The site on this CPCC family cysteine-rich protein from Bacillaceae poses a mixed chemical problem. Hydrophobic side chains lie among lysines and acidic residues on a helical surface bordered by loops, so a binder has to cover nonpolar patches while leaving charged groups with partners or access to water.

Target sequence: MQRTQCPCCKCLTLEERGNDDICIVCDWEDDGQDDPYADKVYGGPNGEYSLSQARENFKAHGTMYNKLEYKPSAKEEEIKSLLINTYKKLDFDKYIKKEEAWKEILYYEEALRNERYSSDI

Starting nanobody (VHH) sequence: QLQLVESGGGLVQAGGSLRLSCTASGRAVLMGWFRQGPGKEREFVASIFWNDGTSYYADSVKGRFTISRDNAKNTLYLQMNSLKSEDTAVYYCAKINPWNMDPSSYSVSDVSVWGKGTRVTVSS

Computed backbone of the complex, before any changes:
């Protein structure tokens, strides 16, 4: 699996850095921002959020957005939590079968995409 | 609003065992136990993901404590074996925010809902 880390959540969600891809875990659109300039607000696709603010928001709420702007369904939050749990196992379970973990990651990523685009309930 | 009620605390001899329970009024994806010993800060003990039972333990309790859950009863358990005097603390059930990607670093800042606590005293 050829992936690189999202600078906000550190999950291996991006195919490459700086390609304006949106991280499925934290919603950060990767315009190439990174350390040491994480405190600067660039005003591009991430609006008024600096990378530092996005990191704080992710740790608190599971997304780059502040809580008032982010209103996922309960089902969307559950799927994202399962996805995040699988990323944690990949990093911290010494005996994990990495191929099986990646199949699980891809499954939850697809489920999350489907929930977001079908959540007109 | 999620509410957490702990039970099972008490006085136990060193080397003994005790089982704590936490009944939740609803479900949370990541739950766990913290404890606060005399004169100490509240610290992480163990966590469990609801759906698959994936668990993480503080180094100080690995091999002695086991966290588990009963989904039908919305109940979280902490089985404490080989208890030591340093395990004396108030034990708190907690809803842990799942967004901290490093489970070895779980702290009070990762907790969104606390129980009221149950006291465990380990006598020598």
């Amino acid at each position: 699996m050829q992936r690189t880390q999202c600078p906000c959540c550190k999950c291996l969600t991006l195919e490459e850095r700086g390609n304006d891809d949106i991280c499925i875990v934290c919603d950060w659109e990767d315009d190439g921002q990174d350390d040491p300039y994480a405190d600067k607000v660039y005003g591009g696709p991430n609006g008024e959020y600096s990378l530092s603010q996005a990191r704080e928001n992710f740790k608190a709420h599971g997304t780059m957005y502040n809580k008032l702007e982010y209103k996922p369904s309960a089902k969307e939050e559950e799927i994202k939590s399962l996805l995040i749990n699988t990323y944690k196992k990949l990093d911290f379970d010494k005996y994990i079968k990495k191929e099986e973990a990646w199949k699980e990651i891809l499954y939850y990523e697809e489920a999350l995409r489907n929930e977001r685009y079908s959540s007109d309930i | 609003q999620l509410q957490l009620v702990e039970s099972g605390g008490g006085l136990v001899q060193a080397g003994g065992s005790l089982r704590l329970s936490c009944t939740a009024s609803g479900r949370a994806v990541l739950m766990g136990w913290f404890r606060q010993g005399p004169g100490k800060e509240r610290e992480f003990v163990a966590s469990i993901f609801w759906n698959d039972g994936t668990s993480y333990y503080a180094d100080s309790v690995k091999g002695r404590f086991t966290i588990s859950r009963d989904n039908a009863k919305n109940t979280l358990y902490l089985q404490m074996n080989s208890l030591k005097s340093e395990d004396t603390a108030v034990y708190y059930c907690a809803k842990i925010n799942p967004w901290n990607m490093d489970p070895s670093s779980y702290s009070v800042s990762d907790v969104s809902v606390w129980g009221k606590g149950t006291r465990v005293t380990v006598s020598s």

All structures and effects on binding described here were predicted by computation, not measured. Residues are numbered sequentially along each chain, without an antibody numbering scheme.

In the starting model, the nanobody's first binding loop, CDR1, met target Ser81, and CDR2 lay against target Leu82, Asn85, Lys88 and Lys89. CDR3 stretched from target Phe58 across Ile84 and Lys88 to Phe92. Each mutant was made from, and compared with, the parent sequence, meaning the best design at that point.

## Mutant 1

Met101→Gly, in CDR3, was predicted to be severely damaging. The methionine had rested against target Cys11, Phe58, Ile84, Tyr87 and Lys88, and with glycine the nanobody could not be placed reliably. Removing the side chain probably left this largely hydrophobic patch uncovered and loosened the loop.

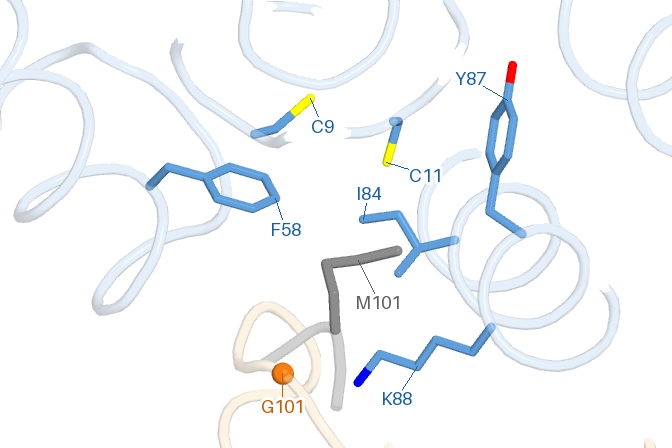
Met101→Gly is shown with the old side chain in gray, the new residue in orange and target residues, including Phe58, Ile84 and Tyr87, in blue. The close-ups each come from a single predicted structure, whose polar contacts are dashed; the text goes by what most predictions agree on, which may be fewer bonds.

## Mutant 2

Met101→Gln/Ser109→Ile scored far below the parent sequence. No dependable complex emerged. Glutamine is about as long as methionine but brings a polar amide to the nonpolar patch. Binder Ser109 had only grazed target Lys59, making position 101 the likelier cause, although the two were not separated.

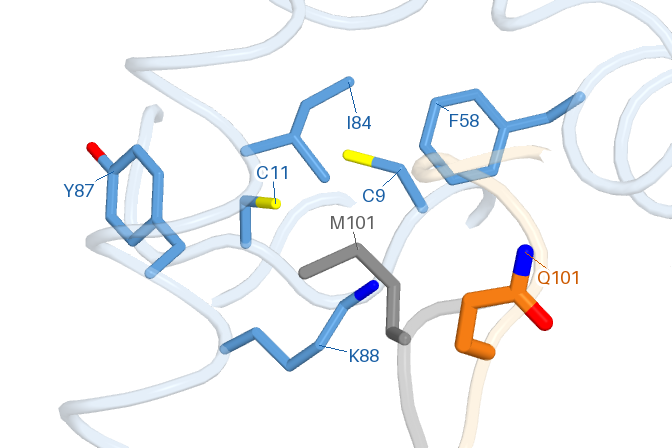
Met101→Gln is shown among target Cys11, Phe58, Ile84, Tyr87 and Lys88.

## Mutant 3

Trp99→Phe/Ser104→Glu outperformed the parent sequence in silico, and both substitutions were carried forward. Phe99 kept the tryptophan's contacts with target Phe58, Lys59, His61, Gly62 and Ile84, giving up only Lys80. Glu104 lay against target Phe92, whereas serine had made no consistent contact. The smaller ring apparently sufficed, and the longer glutamate may have added useful packing, but neither could be credited alone.

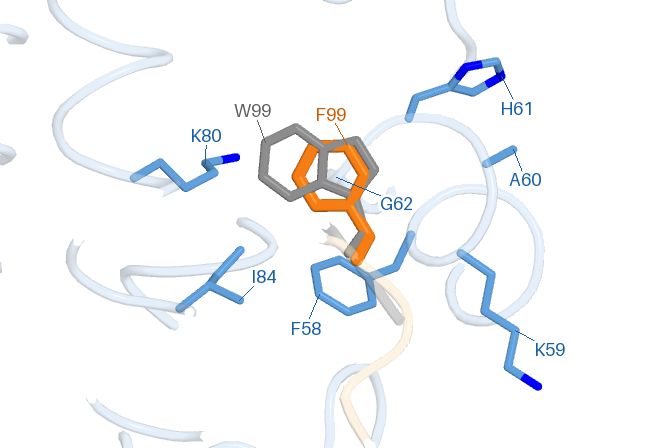
Trp99→Phe is shown beside target Phe58, Lys59, His61, Gly62, Lys80 and Ile84.

## Mutant 4

Phe99→Met/Glu104→Met was computed to be highly unfavorable. The parent residues had covered the target's Phe58 region and Phe92, respectively, and the mutant had no well-defined binding mode. A flexible methionine may be a poor replacement for a flat ring at 99, though losing the charge at 104 could also have mattered.

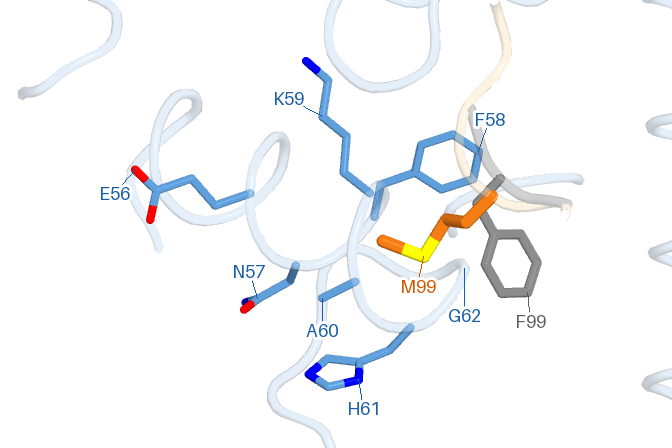
Phe99→Met is laid onto the parent's pose, near target Phe58, Lys59, His61 and Gly62.

## Mutant 5

Thr54→Asp, in CDR2, underperformed by a wide margin in silico. Threonine had leaned on target Lys89, while aspartate formed a salt bridge with target Lys94. Binder Tyr56 gained contact with target Lys88, but binder Pro98 lost its backbone hydrogen bond to that lysine and binder Asp102 left target Phe92. The new charge pair may have shifted the nanobody at the expense of CDR3.

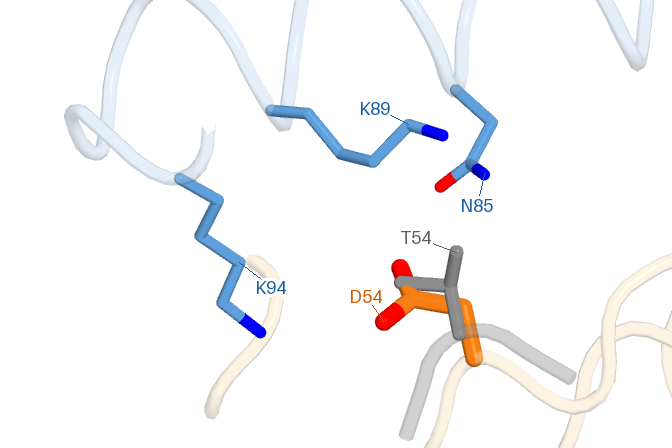
Thr54→Asp is shown with target Asn85, Lys89 and Lys94.

## Mutant 6

Phe49→Asn/Asn51→Gln/Pro103→Lys was predicted to be very damaging. The original residues had touched target Asn85, Leu82 and Phe92, respectively, and the mutant's placement was uncertain. Losing a ring in CDR2 or adding a positive charge near a lysine-rich surface could each have hurt, but no single substitution could be blamed.

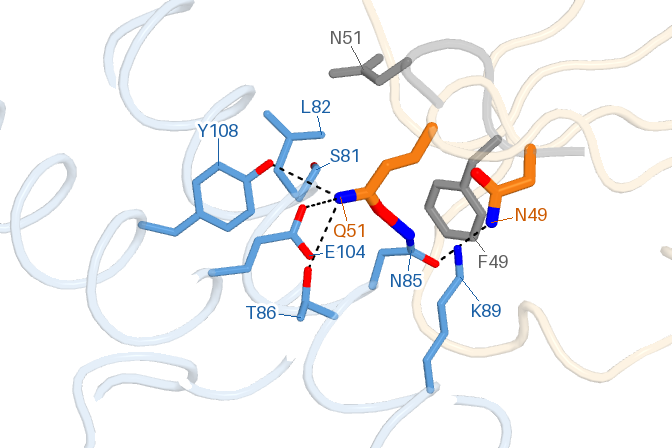
Phe49→Asn/Asn51→Gln is shown near target Ser81, Leu82, Asn85 and Lys89.

## Mutant 7

Pro103→Val scored below the parent sequence. Proline's contact with target Phe92 gave way to a backbone hydrogen bond with target Lys88. Nearby, binder Met101 lost target Ile84 and binder Asp102 lost target Phe92. With these neighbors, the new bond apparently did not repay the lost packing.

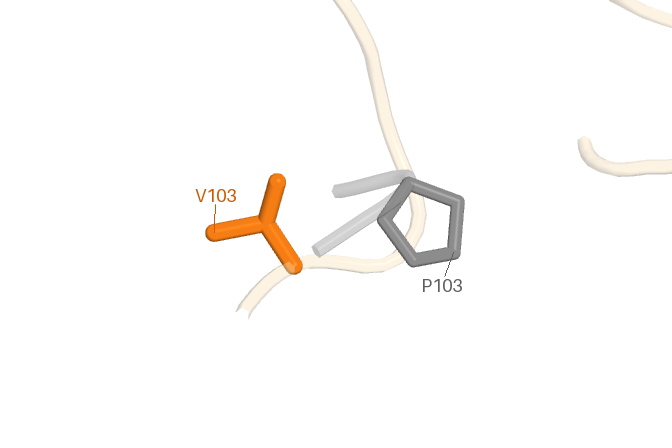
Pro103→Val is shown with the old binder laid onto the new pose and no target residue close enough to be drawn.

## Mutant 8

For Thr54→Glu, the computed effect was strongly unfavorable. Glutamate kept contact with target Lys89 and formed a salt bridge with target Lys94, which binder Tyr56 also reached. Binder Asp102 again lost target Phe92. Both acids at 54 thus paired with Lys94 and cost CDR3 contact, suggesting that reaching this lysine disturbed the rest of the interface.

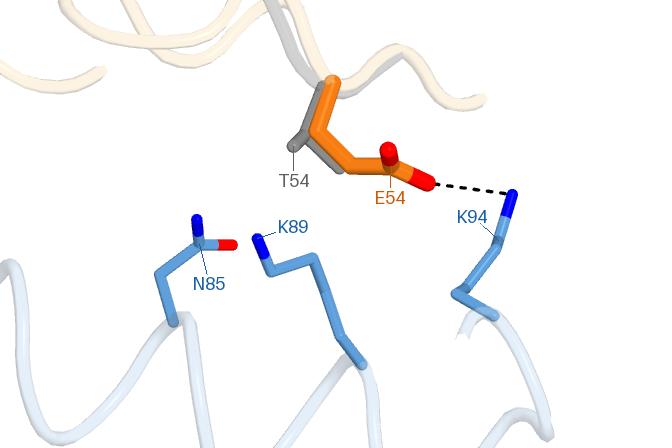
Thr54→Glu is shown alongside target Asn85, Lys89 and Lys94.

## Mutant 9

Pro98→Phe/Met101→Ile/Glu104→Asp fell far below the parent sequence in silico. In the parent, Pro98 had hydrogen-bonded through its backbone to target Lys88, Met101 had covered the hydrophobic patch, and Glu104 had reached target Phe92. Loop rigidity, side-chain shape and reach all changed together, and no trustworthy structure emerged to distinguish their effects.

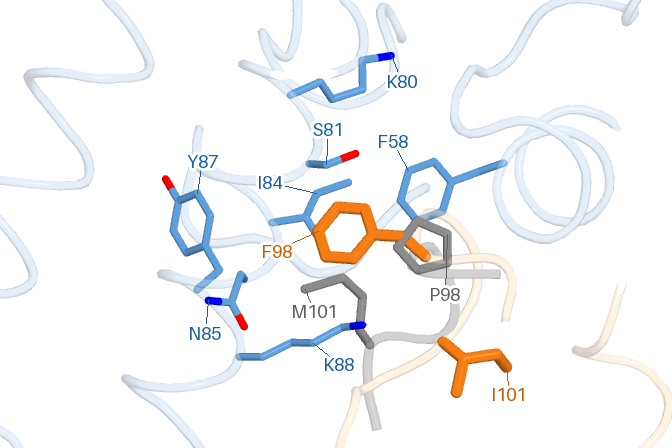
Pro98→Phe/Met101→Ile is laid onto the parent's pose, beside target Phe58, Ile84, Asn85 and Lys88.

## Mutant 10

Val29→Tyr, in CDR1, was predicted to be advantageous and joined the parent sequence. Valine had reached only target Ser81, whereas tyrosine also lay against Glu77 and Glu78. Binder Trp50 gained contact with target Glu78 as well. The larger ring probably helped by extending the interface along the helix.

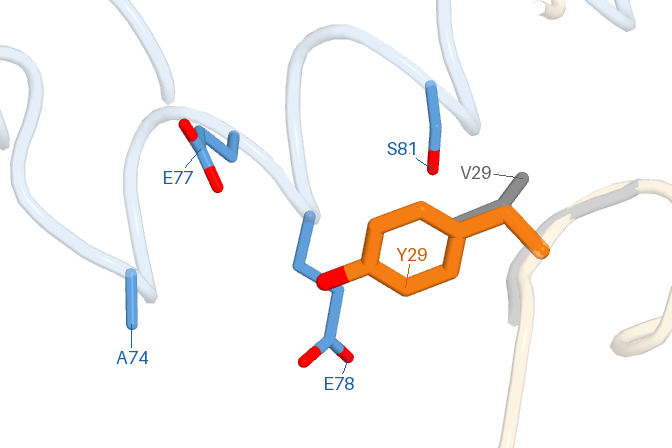
Val29→Tyr is shown with target Ala74, Glu77, Glu78 and Ser81.

## Mutant 11

Asp102→Pro greatly underperformed in silico. Aspartate had touched target Phe92, and with proline the prediction settled on no convincing complex. Proline restricts the backbone and removes its amide hydrogen, so placing one directly before binder Pro103 may have distorted CDR3.

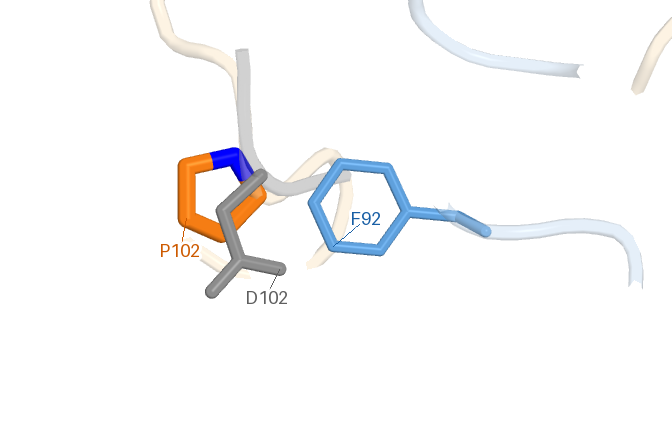
Asp102→Pro is shown next to target Phe92.

## Mutant 12

Met101→Ile/Asp102→Phe scored far below the parent sequence. Methionine had contacted target Cys11, Phe58, Ile84 and Lys88, and aspartate target Phe92, but the mutant's position was too uncertain to assign contacts. Both replacements were hydrophobic, so nonpolar character alone seemed insufficient in this loop.

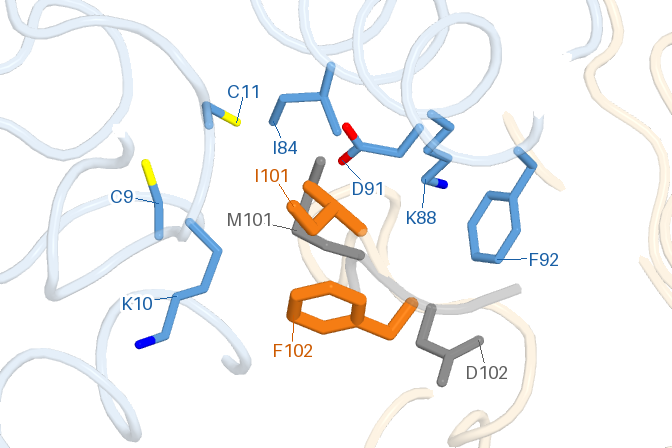
Met101→Ile/Asp102→Phe is shown near target Lys10, Cys11, Ile84, Lys88, Asp91 and Phe92.

## Mutant 13

Met101→Ile/Asp102→Phe/Pro103→Val was computed to be favorable, and all three substitutions were kept. Ile101 gave up target Cys11 but retained Phe58, Ile84 and Lys88. Position 102 moved from target Phe92 to Lys10, Cys11 and Asp91. Position 103 also left Phe92, and the backbones of binder Ile101 and Val103 both hydrogen-bonded to target Lys88.

Elsewhere, binder Phe49 and Tyr56 gained contact with that lysine, and binder Asn51 formed a hydrogen bond to target Asn85. Phe49 lost target Ser81 and Leu82, and binder Asn97 lost its hydrogen bond to the backbone of target Lys59.

Only Pro103→Val separated this mutant from the previous one, yet on its own it had scored below an earlier parent sequence. The substitutions therefore appeared to depend on one another. Replacing proline plausibly let the backbone close around Lys88 and seat the new side chains.

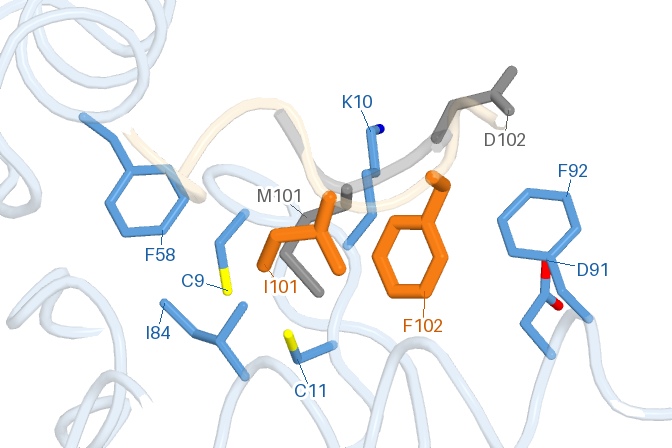
The Met101→Ile/Asp102→Phe part of this mutant is shown with target Lys10, Cys11, Phe58, Ile84 and Asp91.

## Mutant 14

Ile101→Leu was predicted to be severely damaging. Isoleucine had fitted against target Phe58, Ile84 and Lys88, while its isomer yielded no reliable binding mode. Moving the branch one carbon away from the backbone may have spoiled the packing or the shape of the remodeled loop. Unbranched methionine had served in the earlier loop, so any preference for isoleucine probably depended on its neighbors.

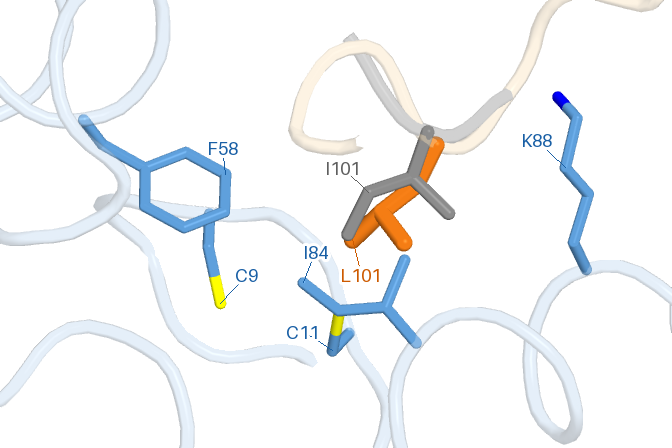
Ile101→Leu is shown among target Cys11, Phe58, Ile84 and Lys88.

## Mutant 15

Tyr106→Phe markedly underperformed the parent sequence in silico. Tyrosine had hydrogen-bonded to target Lys88, which phenylalanine only brushed. The two differ by a single hydroxyl, so the large penalty suggested that this enclosed lysine needed its polar partner.

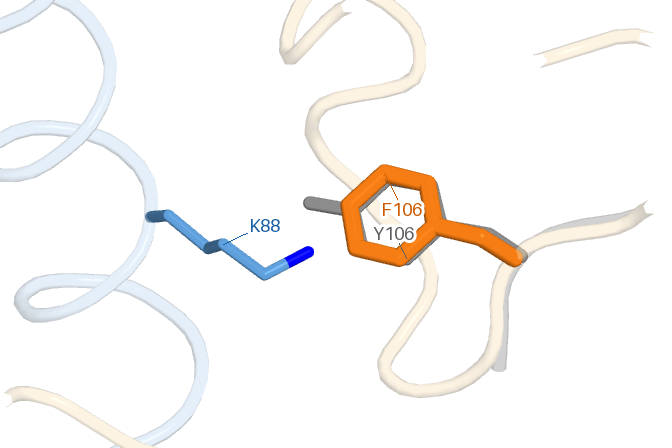
Tyr106→Phe is shown beside target Lys88.

## The final design and what the target favors

Mutant 13 was the best design overall. It carried Val29→Tyr/Trp99→Phe/Met101→Ile/Asp102→Phe/Pro103→Val/Ser104→Glu, scored far above the starting nanobody and had a confidently predicted interface.

Final sequence: QLQLVESGGGLVQAGGSLRLSCTASGRAYLMGWFRQGPGKEREFVASIFWNDGTSYYADSVKGRFTISRDNAKNTLYLQMNSLKSEDTAVYYCAKINPFNIFVESYSVSDVSVWGKGTRVTVSS

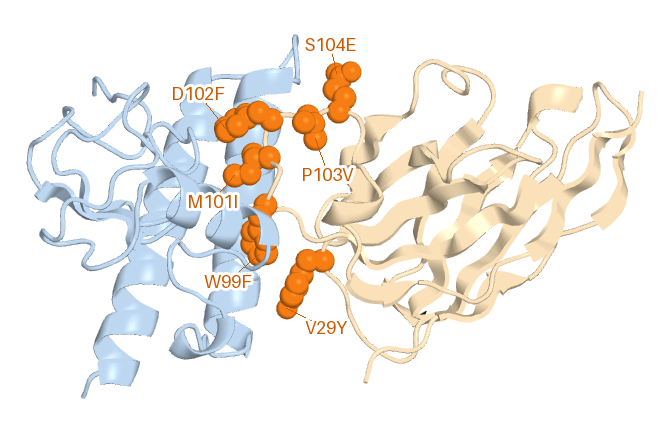
The final complex is shown with the target in pale blue, the binder in pale orange and the side chains that differ from the start as orange spheres.

The predictions favored a binder organized around target Lys88, with packing from binder Phe49, Tyr56 and Ile101 and hydrogen bonds from the Tyr106 hydroxyl and the backbone at 101 and 103. That arrangement suits lysine's nonpolar stem and charged tip. Target Phe58 and Ile84 were best covered by an aromatic residue at binder position 99 and a closely fitting hydrophobic one at 101. Binder Ile101, Phe102 and Val103 were favored as a set, with the ring reaching target Lys10, Cys11 and Asp91.

Around this core, the predictions preferred tyrosine to valine at binder position 29, against target Glu78 and Ser81. The best design also kept binder Asn51 and Asp52 as hydrogen-bond partners for target Asn85, Asp52 and neutral Thr54 against target Lys89, and binder Glu104 against target Phe92, though Asn51, Asp52 and Glu104 were never varied alone.

The predictions argued against an acid at binder position 54, proline at 102 ahead of Pro103, and loss of the hydroxyl at 106. At 101 they disfavored glycine, probably glutamine and, in the final loop, even leucine. Positions 101 to 103 are best varied together, since substitutions that scored poorly apart were computed to be favorable in combination.